# Mutating an antibody Fv against a bacterial DUF6985 domain-containing protein

Target sequence: MLHDIFGEITFDIGWKRETDISLFGKNYTVKLKIQAYFEEDGITQEQEKSYLAYREDEAGKLHAAEALLRSYSDAPTTRFCPKTLLFGRDGSCALLFDDVEEPEEGIAVCLLPEEKVVSQDEYL

Starting Fv (numbered sequentially per chain; HC marks heavy-chain residues, LC light-chain ones, and unmarked residues are the target's): VH: QVQLVESGGGVVQPGRSLRLSCAASGFTFSTYVMHWVRQAPGKGLEWVALIRDDGIEKYYSDSVKGRFTISRDNSKNTLYLQLKSLRPDDTAVYYCVGFKQPFLTGLRIHWGQGTLVTVSS VL: DIQMTQSPSSLSASIGDRVTITCRASRHINNQLNWYQHKPGRAPKLLIYEKSKLQAGVPSRFSGSGSGTDFTFTISSLQPEDFATYYCQQTLTYSTAFGGGTKVDIK

The predicted pose of the binder on its target:
Amino acid sequence: MLHDIFGEITFDIGWKRETDISLFGKNYTVKLKIQAYFEEDGITQEQEKSYLAYREDEAGKLHAAEALLRSYSDAPTTRFCPKTLLFGRDGSCALLFDDVEEPEEGIAVCLLPEEKVVSQDEYL
Amino acid sequence: QVQLVESGGGVVQPGRSLRLSCAASGFTFSTYVMHWVRQAPGKGLEWVALIRDDGIEKYYSDSVKGRFTISRDNSKNTLYLQLKSLRPDDTAVYYCVGFKQPFLTGLRIHWGQGTLVTVSS
Amino acid sequence: DIQMTQSPSSLSASIGDRVTITCRASRHINNQLNWYQHKPGRAPKLLIYEKSKLQAGVPSRFSGSGSGTDFTFTISSLQPEDFATYYCQQTLTYSTAFGGGTKVDIK
Repeated sequence: MLHDIFGEITFDIGWKRETDISLFGKNYTVKLKIQAYFEEDGITQEQEKSYLAYREDEAGKLHAAEALLRSYSDAPTTRFCPKTLLFGRDGSCALLFDDVEEPEEGIAVCLLPEEKVVSQDEYL
Repeated sequence: QVQLVESGGGVVQPGRSLRLSCAASGFTFSTYVMHWVRQAPGKGLEWVALIRDDGIEKYYSDSVKGRFTISRDNSKNTLYLQLKSLRPDDTAVYYCVGFKQPFLTGLRIHWGQGTLVTVSS
Repeated sequence: DIQMTQSPSSLSASIGDRVTITCRASRHINNQLNWYQHKPGRAPKLLIYEKSKLQAGVPSRFSGSGSGTDFTFTISSLQPEDFATYYCQQTLTYSTAFGGGTKVDIK
């Protein structure tokens, strides 16, 4: 599917493509995911708006994520690996990480509407 | 511990009605998409109905459309299936199924053990 | 509605055998395919999701592959606990159709 805002995306447990982010001076390729249960759910206006807001201040959002990770762990770059930039149906935005100390759970770094760290089970 | 427990199955005559319930515990029911899946004796799995987490959007297989109604009460952590105008080919074990998208450790999916509905004269 | 054609409907195999089961979708379903194991008197168990991803706690002898309409499920070395019926399921649309099932019996 070619989307006017998100580009070329496919449905694989939500809509997805790859995107690149920079955290702690290192580049990562992560999944950009637009939350949906079924293909027929489509993409909401809230998801479109939150993505555009993220893109407008991507460096600021990623810098906030770094600060949150530093407050959460003394060694964030060895503990956390970014995997997914997620846009929720309501326009929420979070960056999902694997956590080597809690591999079954991982964490979510929320960026919109507010900045915080929660477990992925709690977020999702 | 996660549980889905179906109830309300039994033996009924054709044309009668039953109401199935599925009680959920050990997970956040209100964030799951819920399904009913059935298995007739000697047959495979057949999707019956689906209800979204908010309880508004509902979808039915053609074999049950117009006769069955799916509903949920998120305050009681309970899924329902109202079976009307039952036919002998509705005889099956009815499973309650819920799923939620995880991104790390696999699909979060829960199945009940099923409740048997027998429709016979 | 998306039709799922699963084959074979049954097979006989010995412990240690490689088992291969196929599903074909009536349209391209991307990677939206699950594989389940079902034993009599028990709930179905998810083994593979998103075509090829192994569910947590599932042994690595189970695998899945495919090309959007044609999907393959493989047990690399059949174990005694693997005698069961296996189902594919498309998860792309609300009407999440199952394949007809494959009964794996002891030879």

All structures and outcomes here were computed, and none was measured.

## Variant 1: HC L104G, LC N30R, LC N31Y

Against the target, this variant was predicted to perform far worse than the template, the starting Fv. No reliable complex emerged. HC Leu104 had rested against Asp98 and Gln120, while LC Asn30 and LC Asn31 had hydrogen-bonded to the Phe11 backbone and Asp12, respectively. Disturbing both patches may have been too much.

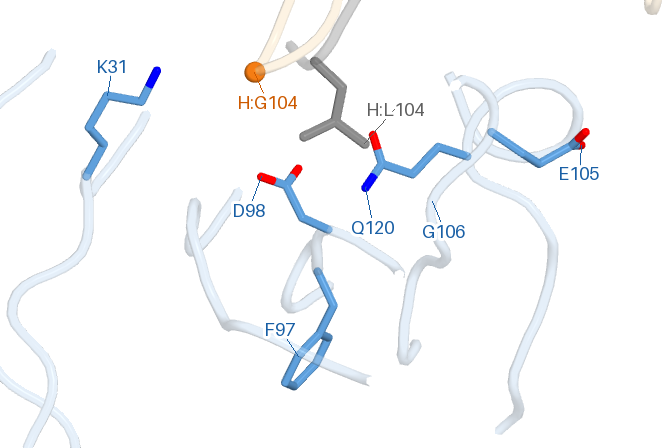
HC L104G near Asp98 and Gln120, with the old side chain gray, the new residue orange and target residues blue. Each close-up shows one of several predicted models, with close polar atoms joined by dashes; a bond that most other predictions lack is treated as absent in the text.

## Variant 2: HC F103I, HC L104V, LC R27K

With these mutations, the binder was expected to bind worse. HC Phe103 had touched Lys33, Leu86, Leu96 and Leu124, but isoleucine kept only Leu124. HC Val104 merely grazed the target, and LC Lys27 lost the arginine's salt bridge to Glu39. Conservative swaps apparently cost reach.

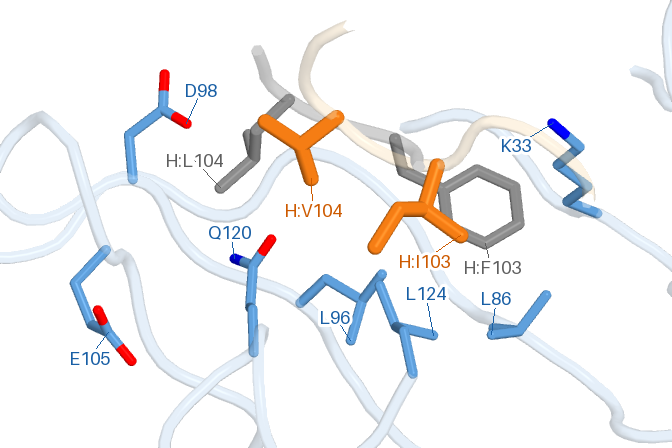
HC F103I and HC L104V near Leu86, Leu96, Gln120 and Leu124.

## Variant 3: HC F99W, LC R27L, LC T93G

The computed verdict was a large loss, with no dependable binding mode. Leucine could not replace the LC Arg27 salt bridge, and glycine removed the side chain lying against Glu40. Tryptophan may also have crowded Tyr37 and Phe38, where HC Phe99 had sat.

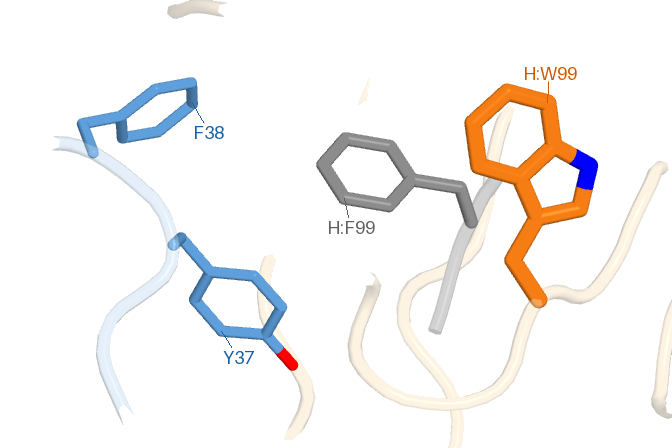
HC F99W beside Tyr37 and Phe38.

## Variant 4: HC T31S, HC F103Q, LC T93L

Engineering these in gave the target a much looser predicted partner, which could not be placed reliably. HC Thr31 had only brushed Tyr37, so likelier causes were losing the HC Phe103 ring among the target's leucines or putting a larger, nonpolar residue beside Glu40.

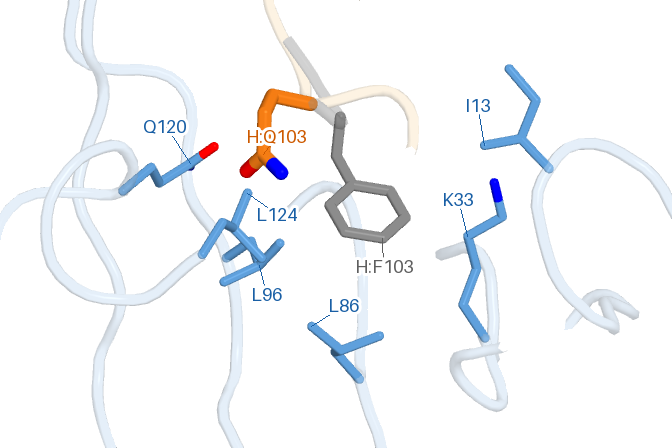
HC F103Q, overlaid on the template's pose, near Leu86, Leu96 and Leu124.

## Variant 5: HC L104K, LC Q32L, LC Y94K

This variant was predicted to perform on par with the template, which stayed in place. HC Lys104 formed a salt bridge with Asp98, and LC Lys94 with Asp41. However, LC Leu32 gave up a hydrogen bond to the Ile13 backbone, and HC Arg108 lost its Asp121 salt bridge. Gains and losses plausibly cancelled.

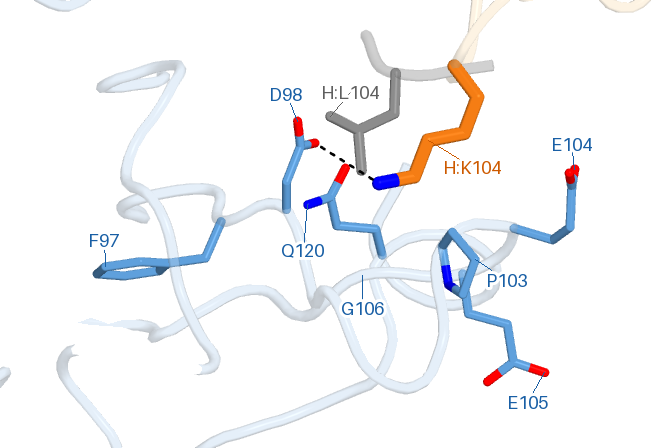
HC L104K near Asp98, Glu104 and Glu105.

## Variant 6: HC T31R, HC Q101M, LC Q32R

With these mutations, the binder was expected to bind about equally well. HC Arg31 gained a hydrogen bond to the Glu122 backbone, while HC Met101 surrendered most of glutamine's packing against Ile13 and Tyr37. LC Arg32 traded the old contacts along Phe11–Ile13 for hydrogen bonds to the Asp12 and Tyr37 backbones. None was kept.

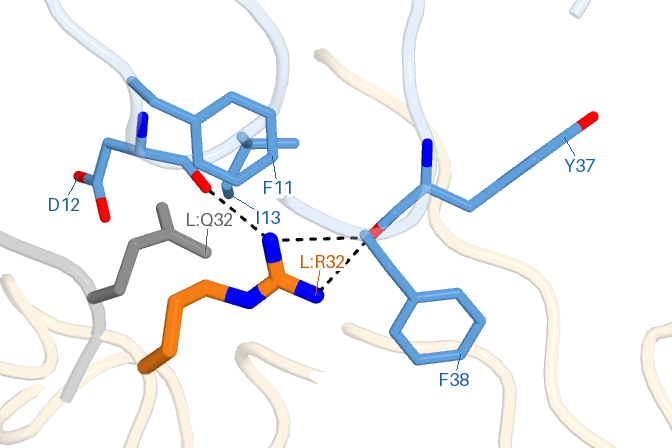
LC Q32R near Asp12, Ile13 and Tyr37.

## Variant 7: HC V33L, HC K100L, LC Q32N

The computed verdict was a gain, and this became the template. HC Leu33 reached Phe38 as well as Tyr37, and the shorter LC Asn32 hydrogen-bonded to the backbone of Phe11 as well as Ile13. These additions may have outweighed losing the HC Lys100 hold on Leu124 and some other Phe38 contacts.

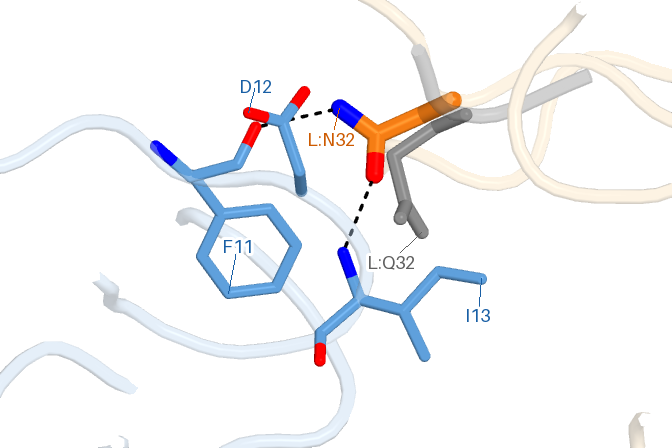
LC Q32N beside Phe11, Asp12 and Ile13.

## Variant 8: HC R52F, HC R108W, LC E50N

These mutations made the Fv a far looser predicted partner, with no trustworthy pose. Each removed a salt bridge: HC Arg52 to Asp41, HC Arg108 to Asp121, and LC Glu50 to Lys16. Any relief of repulsion between LC Glu50 and Asp12 seemed insufficient.

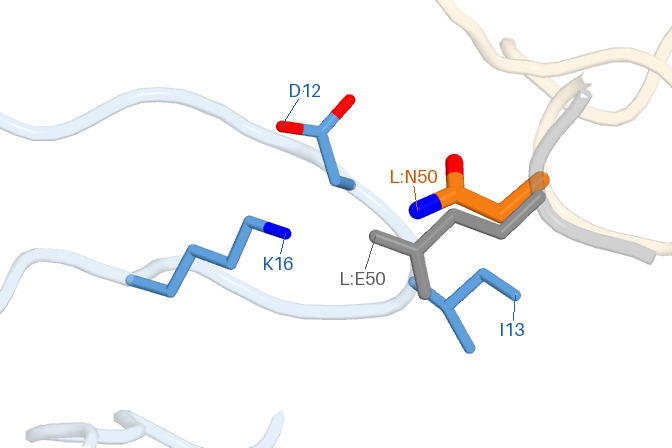
LC E50N, overlaid on the template's pose, near Asp12, Ile13 and Lys16.

## Variant 9: HC L104I, HC L107R

Against the target, this CDR-H3 variant was predicted to perform worse than the template. HC Ile104 contacted Leu96 and Leu124 instead of Lys83 and Gln120, and HC Arg107 found no lasting partner. HC Phe99 also left Tyr37 and HC Gln101 left Ile13, suggesting a disturbed loop.

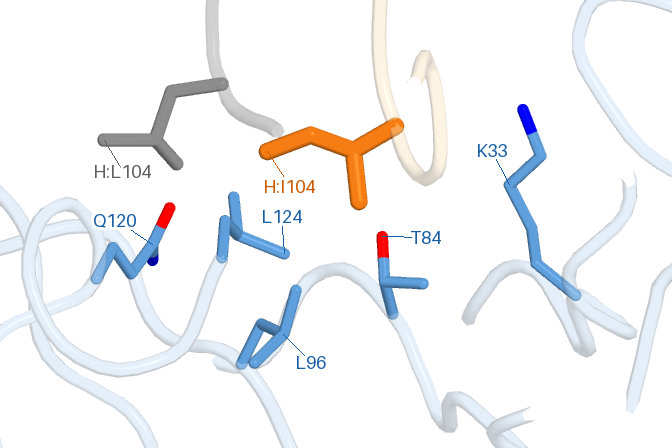
HC L104I near Leu96, Gln120 and Leu124, with the template overlaid on the new pose.

## Variant 10: HC T31L, LC L92R

With this pair, the binder was expected to bind worse. HC Leu31 remained peripheral. LC Arg92 formed a salt bridge with Glu39 but abandoned leucine's contact with Phe11, and LC Arg27 lost its own Glu39 bridge. The new charge apparently just displaced an existing one.

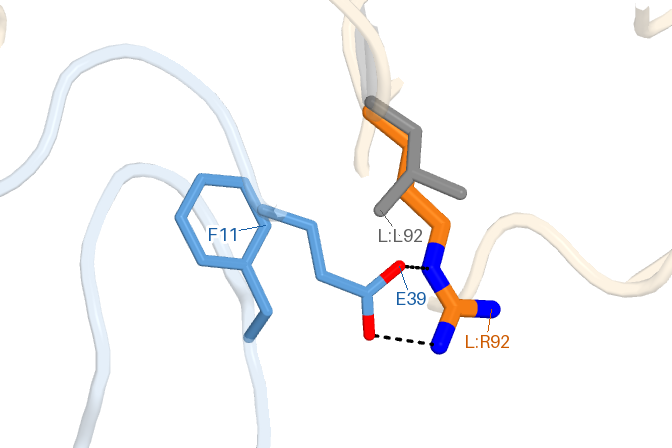
LC L92R beside Phe11 and Glu39.

## Variant 11: HC Q101Y, HC F103H

The computed verdict was a gain, and both mutations entered the template. HC Tyr101 retained Ile13 and Tyr37 while adding packing against Gln35 and Ala36. HC Phe103 by then touched only Leu124, whereas histidine also reached Gln120 and hydrogen-bonded to the Glu105 backbone. Rings bearing polar groups may have suited this mixed surface.

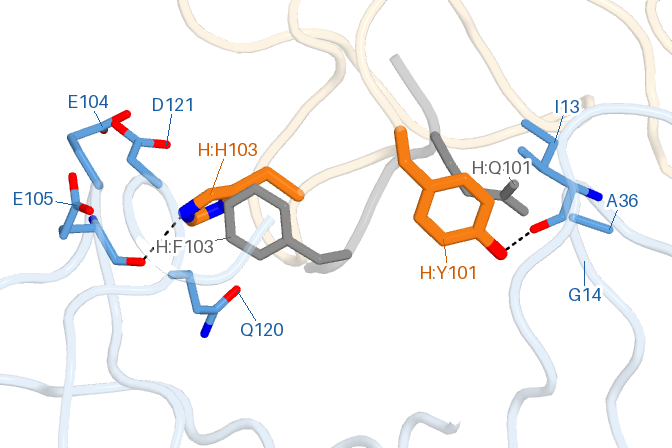
HC Q101Y and HC F103H near Ile13, Ala36, Glu105 and Gln120.

## Variant 12: HC P102L, HC H103P, LC L92I

Engineering these in gave the target a tighter predicted partner, which became the template. HC Pro102 had touched Ile13, whereas leucine met Gln120 and Leu124. HC Pro103 gave up the Glu105 bond and nestled among Leu86, Leu96 and Leu124, while HC Tyr101 now hydrogen-bonded to Lys33. LC Ile92 preserved leucine's contacts. Shifting the proline may have improved the loop's fit, although it was not tested separately.

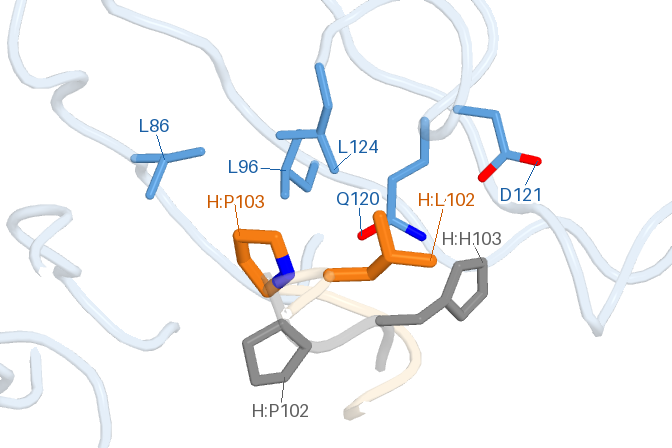
HC P102L and HC H103P near Leu86, Leu96, Gln120 and Leu124, with the previous template overlaid on the new pose.

## Variant 13: HC Y101K, LC T93K

This variant was predicted to perform far worse than the template. HC Lys101 lost tyrosine's hydrogen bond to Lys33, a partner it would tend to repel. LC Lys93 stayed against Glu40 and added a Glu39 salt bridge, but the binder shifted, and HC Leu104 lost Lys83 and Phe97.

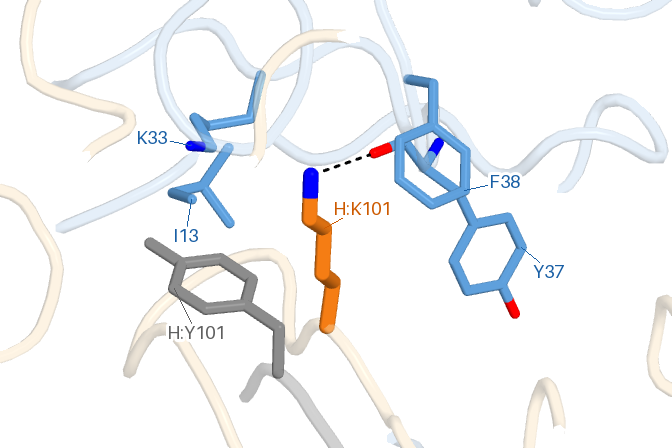
HC Y101K near Ile13, Lys33 and Tyr37.

## Variant 14: HC L104Q, LC Y94R

With these mutations, the binder was expected to bind about as well, so the template stood. HC Gln104 exchanged some of leucine's broad packing for side-chain hydrogen bonds to Thr84 and Gln120. LC Arg94 kept tyrosine's contacts and added an Asp41 salt bridge, perhaps offset by HC Tyr101 losing its Lys33 bond.

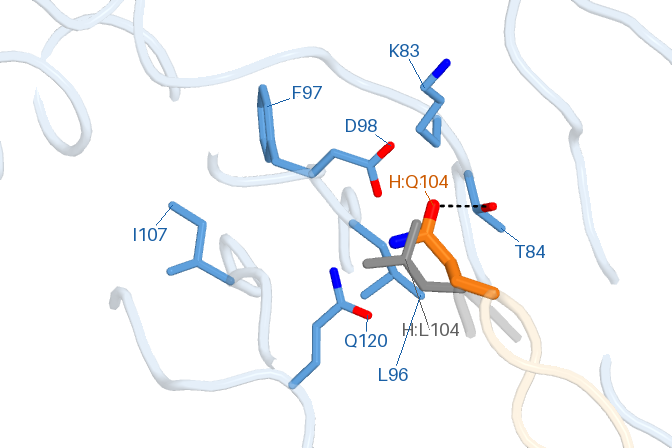
HC L104Q near Lys83, Thr84, Leu96 and Gln120.

## The final design and what the predictions favored

Variant 12 was best overall, with far better predicted binding than the start. It carried HC V33L, K100L, Q101Y, P102L and F103P, plus LC Q32N and L92I.

Final sequence: VH: QVQLVESGGGVVQPGRSLRLSCAASGFTFSTYLMHWVRQAPGKGLEWVALIRDDGIEKYYSDSVKGRFTISRDNSKNTLYLQLKSLRPDDTAVYYCVGFLYLPLTGLRIHWGQGTLVTVSS VL: DIQMTQSPSSLSASIGDRVTITCRASRHINNNLNWYQHKPGRAPKLLIYEKSKLQAGVPSRFSGSGSGTDFTFTISSLQPEDFATYYCQQTITYSTAFGGGTKVDIK

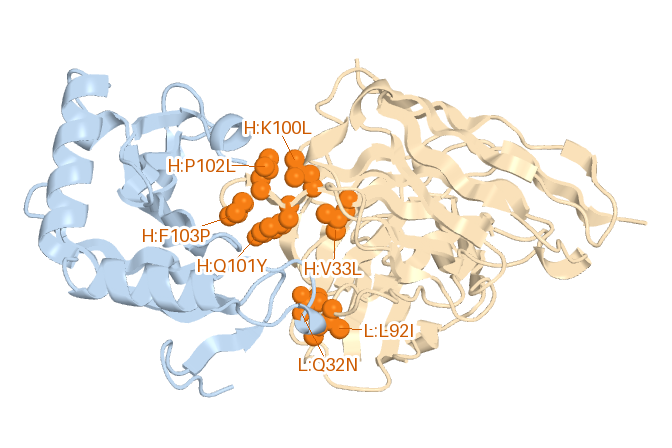
The final complex, with the target pale blue, the binder pale orange and mutated side chains as orange spheres.

Because mutations always came in groups, single-position preferences remained inferences. In CDR-H3, the predictions favored HC Tyr101 against Ile13, Tyr37 and Lys33, followed by nonpolar HC Leu102, HC Pro103 and HC Leu104 over the patch around Leu96, Gln120 and Leu124. At HC 104, lysine and glutamine appeared tolerable, whereas glycine and beta-branched residues appeared only in losses.

Elsewhere, they favored hydrophobic HC Leu33 against Tyr37 and Phe38, a short amide at LC 32 for the target's backbone, and an aliphatic LC 92 against Phe11. They also favored keeping the salt bridges of HC Arg52, HC Arg108, LC Arg27 and LC Glu50.

They argued against stripping several of those charges together, and against replacing LC Thr93, which always accompanied a large loss. Despite the site's many acidic residues, no variant that introduced lysine or arginine improved predicted binding.